# A helical minibinder against a CheY-like response regulator from Cytophaga

## The starting design and how it sits

The starting design is a 94-residue helical minibinder, and its target is a CheY-like two-component response regulator from Cytophaga. All structures and binding effects here are model predictions, not experimental measurements.

Target sequence: MAIEFLLVDDDTDDSDLIFEVLKEMDSDVKYTYAMEGPEALTMLEKGYTPHIIFLDINMPGMNGWQCLTKLKSSDRSKDVPVIMYSTSSYPHEIEKAFQLGALAFFTKPNHYSLLKKNIQIVLEAVGTDNLKSLEKKVLDSITPSEKKP

Starting design: MSAKELLAEKLDPVLEIIEEMIENAKNSEDKFYLYLIRREIKRYKKQKGDLEEQAKAIIKLQEIFENAQKEVDNKEIQELIKELEKLIKEVISQ

The binder's second helix makes most of the contacts. It lies along an acidic target helix carrying D13, D14, D16, L17 and E20, and also reaches the target's stretch from K108 to L115. The binder's third helix meets that stretch from N110 to S113. Each mutant is built on, and compared with, the best design so far, called the reference.

## The middle of the second helix

The first mutant swaps F to D at position 32, where the binder's ring packs against the target's L17, N110, H111, Y112 and L115. The prediction places it far below the reference. No reliable pose emerges, probably because a small charged side chain is costly to bury against this largely nonpolar patch.

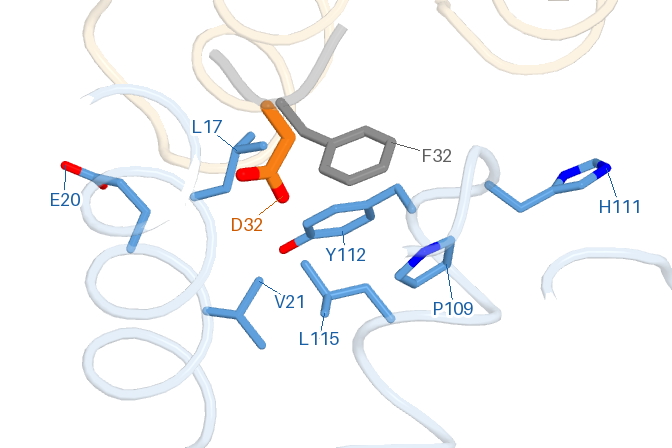
F to D at position 32, overlaid on the earlier pose near the target's L17, Y112 and L115, with the old side chain gray, the new one orange and target residues blue. Dashes in these pictures mark polar contacts in a single prediction; a bond that most other predictions lack is treated as absent in the text.

Next come F to L at position 32 and L to N at position 36. The binder's F32 covers the patch just described, and its L36 rests on the target's N110. The model estimates that the pair weakens binding, and again it cannot place the binder with confidence. Reduced nonpolar surface is a plausible cause, though neither swap is tested alone.

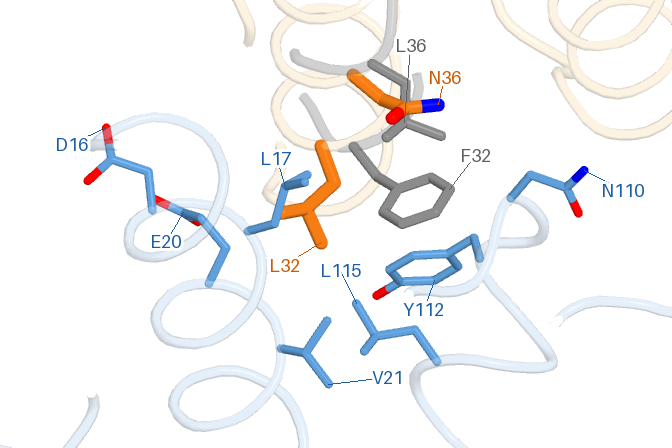
F to L at position 32 and L to N at position 36, overlaid on the earlier pose near the target's L17, N110 and Y112.

## The acidic helix and its neighbors

K to R at position 31 replaces a lysine that forms a salt bridge with the target's E20. The predicted effect is favorable, and this mutant becomes the reference. Arginine keeps the bridge and also packs against E20, despite approaching the target's positive K23. Elsewhere, the binder's R38 gains a bridge to the target's D16, while the binder's N67 loses a backbone hydrogen bond. The broad guanidinium group probably engages the carboxylate more fully than lysine does.

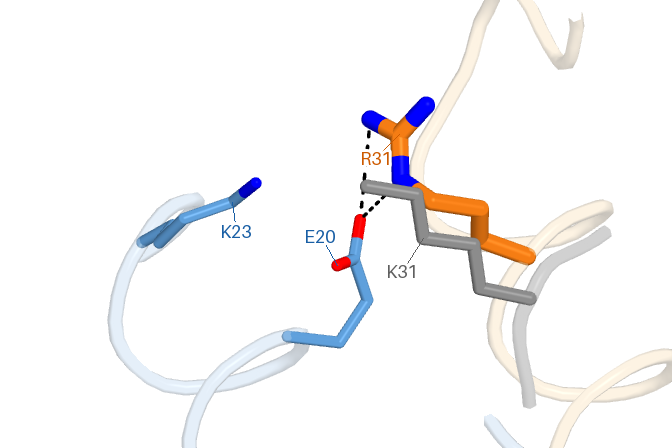
K to R at position 31, with the target's E20 and K23.

R to A at position 39 removes a side chain that bridges to the target's D14, hydrogen bonds to its N110 and lies against its D11, D13 and L17. Predicted binding falls far below the reference. Alanine makes no lasting contact. The size of the loss suggests that the arginine matters as a link between the acidic helix and the N110 loop.

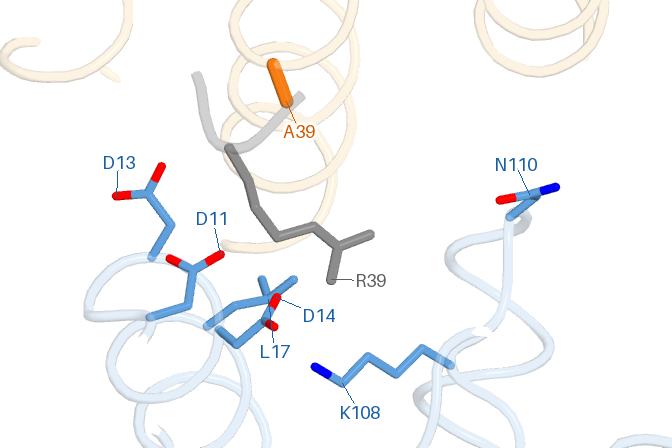
R to A at position 39, with the target's D11, D13, D14, L17 and N110.

R to L at position 31 exchanges the partner of the target's E20 for a nonpolar residue. The model estimates diminished binding. Leucine still packs on E20 and brings no charge near the target's K23, but the salt bridge is gone. That attraction appears to be worth more than the repulsion that comes with it.

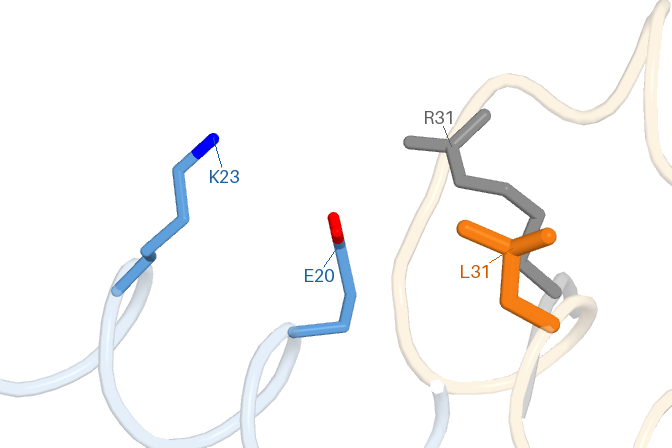
R to L at position 31, with the target's E20 and K23.

Another mutant combines R to Q at position 31, F to S at position 32, Y to R at position 33 and R to W at position 39. The old residues bridge to the target's E20 and D14, cover its nonpolar patch and hydrogen bond to its Y112 backbone. The predicted effect is strongly unfavorable, with no dependable pose. Several anchors probably fail together, so this says little about any one replacement.

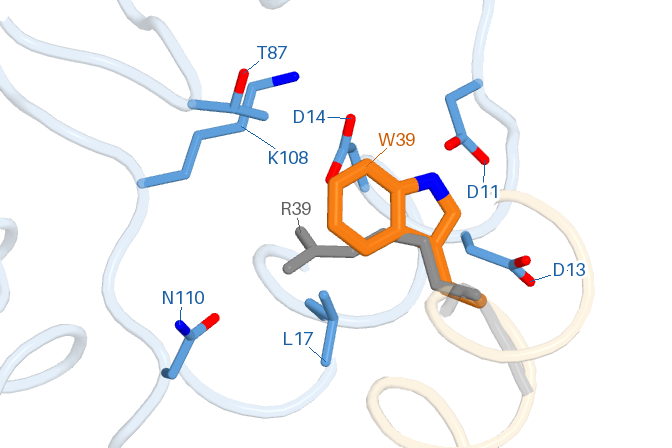
R to W at position 39, overlaid on the earlier pose near the target's D13, D14, L17 and N110.

Y to H at position 35 comes with E to R at position 52. The tyrosine lies against the target's D16, L17 and E20, while the glutamate has no stable contact. The prediction puts this mutant above the reference, and both swaps are carried forward. Histidine still packs on D16 and L17 and adds a hydrogen bond to the target's D13. The binder's K42 gains a bridge to the target's D11, although its R38 and R43 each lose one. R52 stays clear of the target but makes the binder more positive, which may suit an acidic partner. Either swap could account for the gain.

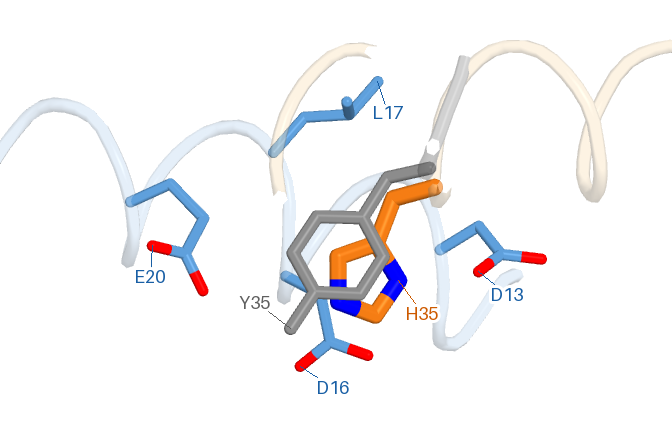
Y to H at position 35, with the target's D13, D16, L17 and E20.

R to E at position 31 reverses the charge that pairs with the target's E20. The model estimates a large loss of binding. The glutamate still lies against E20, now placing like charges together. The predicted order here is arginine above lysine and leucine, with glutamate costing most, as expected opposite an acid.

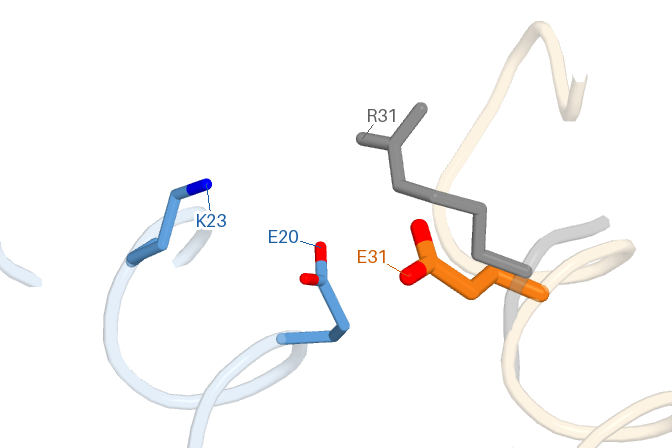
R to E at position 31, with the target's E20 and K23.

## Around the target's N110 and Y112

E to K at position 29 is paired with K to S at position 60. The glutamate packs on the target's Y112, and the lysine only grazes its N110. No appreciable effect is predicted, so the reference stands. The binder's K29 keeps the Y112 contact and its S60 hydrogen bonds to N110. New hydrogen bonds also reach the target's Y90 and S113, but the binder's R39 comes near the like-charged target K108. These changes may offset one another.

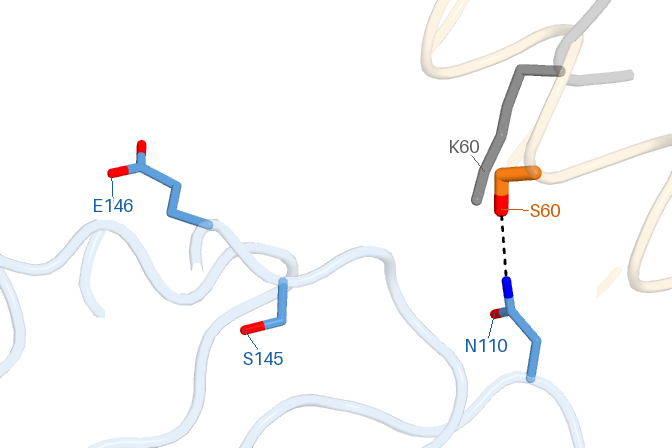
K to S at position 60, with the target's N110, S145 and E146.

The next swaps are S to T at position 28, E to L at position 29, R to K at position 31 and L to D at position 36. In that order, the old residues hydrogen bond to the target's E20 and E24, touch Y112, bridge to E20, and pack on L17 and N110. The mutant is predicted to fall far below the reference. Binder positions 28, 29 and 31 stay in contact, and D36 bridges to the target's K108. However, the packing at position 36 disappears, and the binder's R39 lets go of L17 and N110. The aspartate is a reasonable but unproven suspect, and the return to lysine undoes an earlier gain.

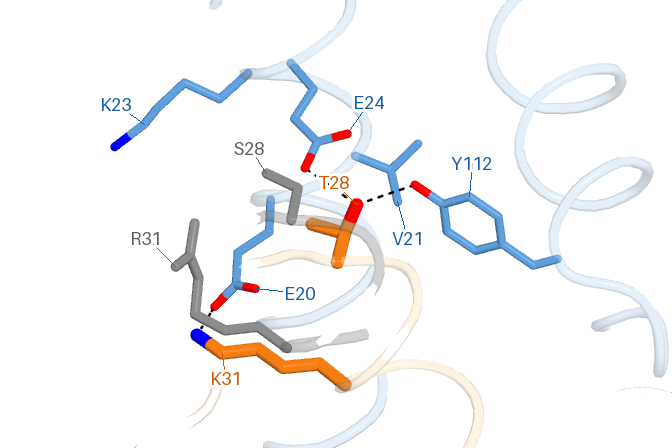
S to T at position 28 and R to K at position 31, with the target's E20, V21, E24 and Y112.

F to G at position 32 accompanies K to H at position 42. The ring covers the target's L17, Y112 and L115 patch, and the lysine bridges to its D11 and D13. The model estimates weaker binding. Glycine hardly reaches the patch, histidine offers a hydrogen bond and packing at D13 in place of the bridges, and the binder's Y33 loses its backbone hydrogen bond. Lost packing and lost charge pairing could both contribute.

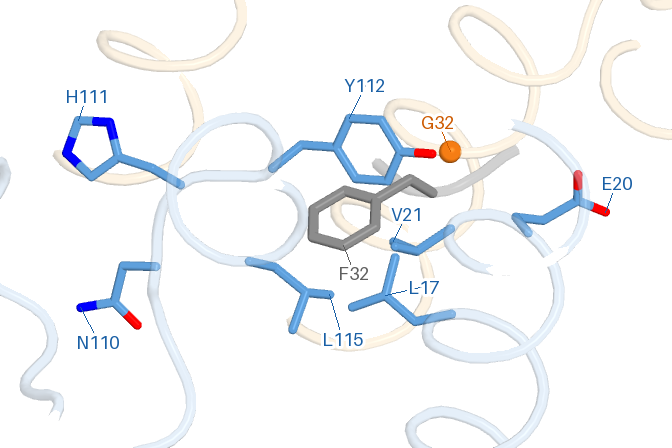
F to G at position 32, with the target's L17, E20, Y112 and L115.

K to S at position 60 now appears alone, replacing the lysine that brushes the target's N110. The predicted effect is neutral, and the swap is not kept. This time serine makes no persistent contact, so its hydrogen bond to N110 seems to depend on context.

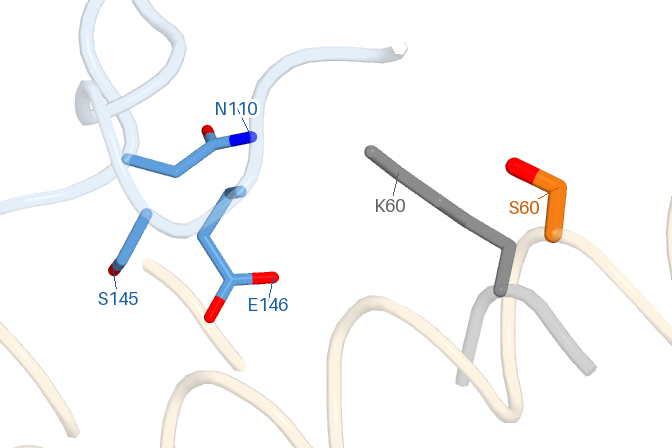
K to S at position 60 as a single swap, with the target's N110, S145 and E146.

F to T at position 32 comes with R to P at position 43. The ring spans the nonpolar patch, while the arginine bridges to the target's D14 and touches its T87, close to its K108. The prediction ranks the pair below the reference. Threonine reaches only the target's Y112, and proline has no lasting contact. Proline also tends to disrupt helices, so both swaps are plausible causes.

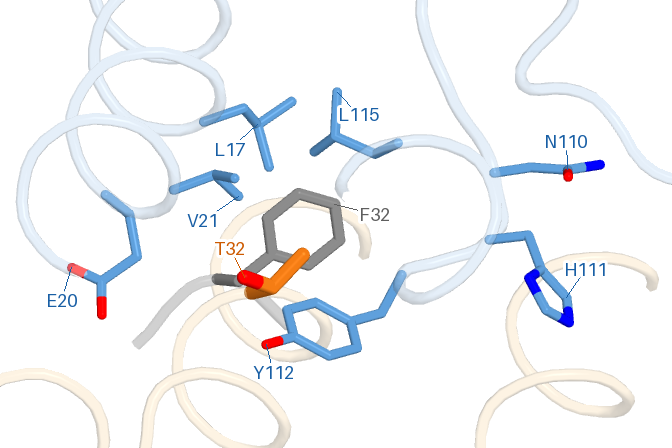
F to T at position 32, with the target's L17, H111, Y112 and L115.

Another mutant joins R to M at position 31, L to F at position 36, R to N at position 38 and R to Q at position 39. The arginines bridge to the target's E20, D13 and D14, and the leucine packs on its L17 and N110. The model estimates much weaker binding, and the pose shifts. The binder's M31 and F36 keep some packing, N38 just skims D13, and Q39 hydrogen bonds to D14. Neutral side chains seem to be poor substitutes for these salt bridges.

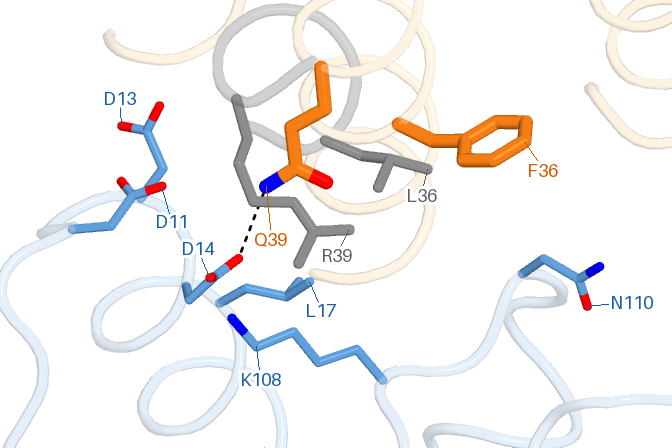
R to Q at position 39 and L to F at position 36, with the target's D14, L17 and N110.

## The third helix and the edges of the interface

E to I at position 29 is combined with K to E at position 56, K to S at position 60 and E to D at position 71. The binder's E29 packs on the target's Y112, K56 has no stable partner, and K60 and E71 lightly touch the target's N110 and H111 respectively. The predicted effect is favorable, and all these swaps enter the reference.

Isoleucine keeps the Y112 contact, and the binder's E56 grazes the target's Y90. The binder's S60 and E63 now hydrogen bond to N110, and its D71 to H111. A nonpolar neighbor for the tyrosine and a better polar fit along the loop could both help. The serine swap was neutral alone, so it is unlikely to be the whole explanation.

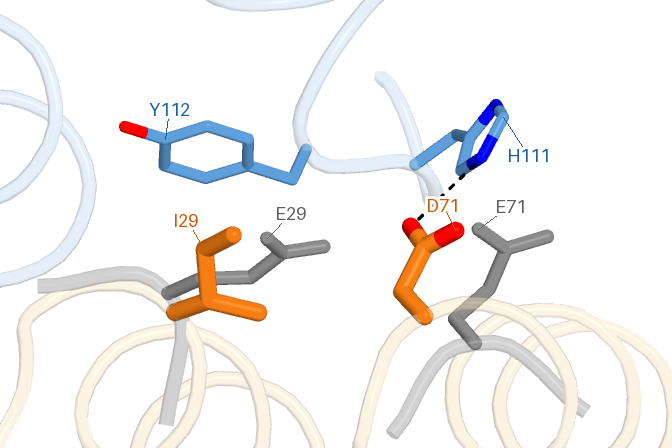
E to D at position 71 and E to I at position 29, with the target's H111 and Y112.

S to H at position 28 is paired with K to E at position 70. The serine hydrogen bonds to the target's E20 and E24, while the lysine has no steady partner. The prediction puts the mutant level with the reference, which stays. Histidine keeps a bond to E20 and packs on the target's K23 and E24, and the binder's E70 only brushes the target's H111. Position 28 appears to have room for a larger polar residue.

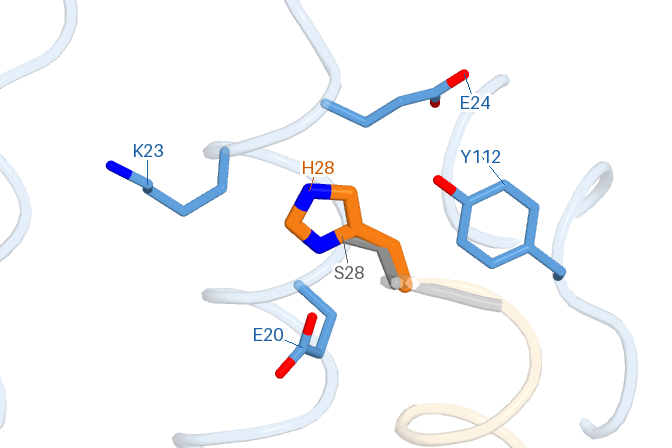
S to H at position 28, with the target's E20, K23 and E24.

E to L at position 9 and K to E at position 70 change residues with no lasting target contact. The model estimates essentially unchanged binding, and neither swap is kept. The new side chains also stay off the target, which probably explains the indifference.

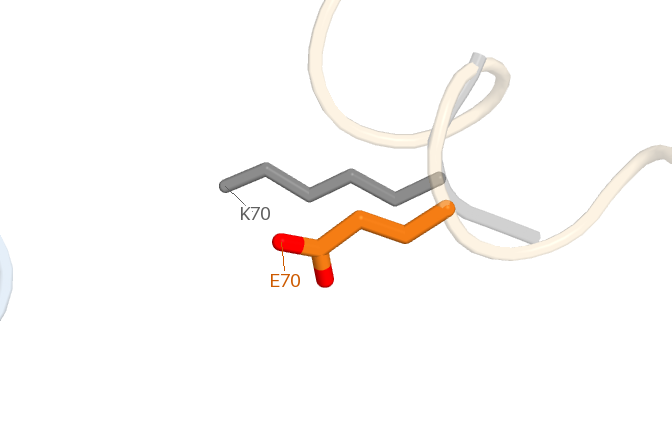
K to E at position 70, with no target residue near enough to draw.

Y to F at position 33 comes with N to A at position 67. The tyrosine packs on the target's Y112 and hydrogen bonds to its backbone. The asparagine hydrogen bonds to the backbone of the target's N110 and packs on its H111. The predicted effect is strongly unfavorable. Phenylalanine loses steady contact, alanine scarcely reaches H111, and both backbone bonds vanish. These bonds probably help position the binder, though their separate contributions are unknown.

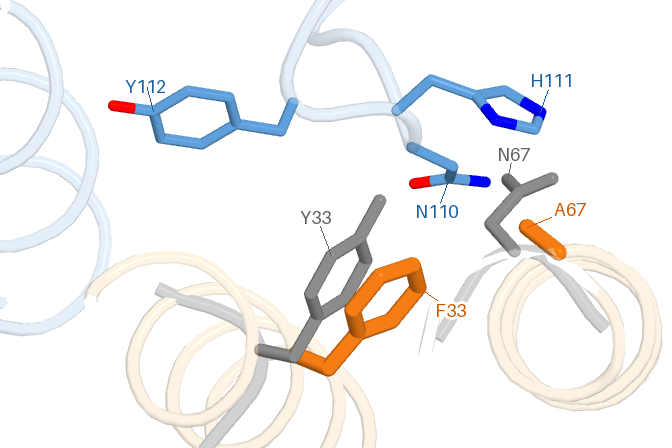
N to A at position 67 and Y to F at position 33, with the target's N110, H111 and Y112.

## The design as a whole

The best design carries I29, R31, H35, R52, E56, S60 and D71. It is predicted to bind far better than the starting design, and its interface is modelled with confidence.

Final design: MSAKELLAEKLDPVLEIIEEMIENAKNSIDRFYLHLIRREIKRYKKQKGDLREQAEAIISLQEIFENAQKDVDNKEIQELIKELEKLIKEVISQ

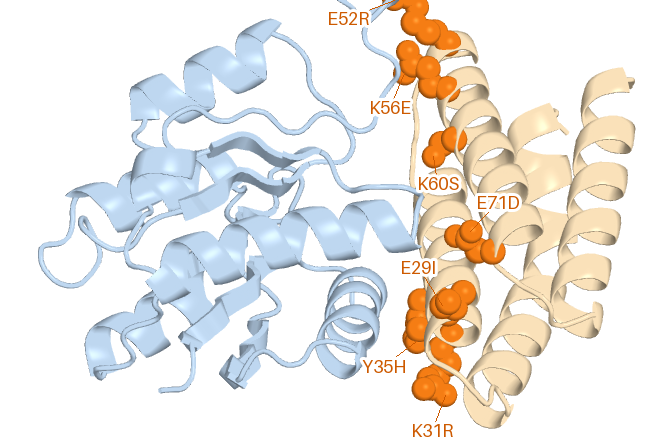
The final complex, with the target pale blue, the binder pale orange and side chains that differ from the start as orange spheres.

## What this target wants from a binder

The predictions favor positive side chains along the target's acidic face. The clearest cases are arginine at binder position 31, opposite the target's E20, and at position 39, between the target's D14 and N110. The binder's R38, K42 and K46 extend this pairing to the target's D13, D11 and D10, although none is tested alone.

They also favor a large nonpolar ring at binder position 32, against the target's L17, V21, Y112 and L115, with leucine nearby at position 36. Every mutant that replaces either residue ranks lower. On the polar side, the binder's Y33 and N67 are worth keeping for their hydrogen bonds to the target backbone. Its H35, I29, S60 and D71 belong to favored combinations, without individual proof, while positions 9, 28 and 70 appear tolerant of the swaps tried.

The predictions argue against an acid at binder position 31 or 32, against shrinking F32 or R39, against neutralizing the arginines that face the acidic helix, and against removing the polar groups of Y33 and N67 together.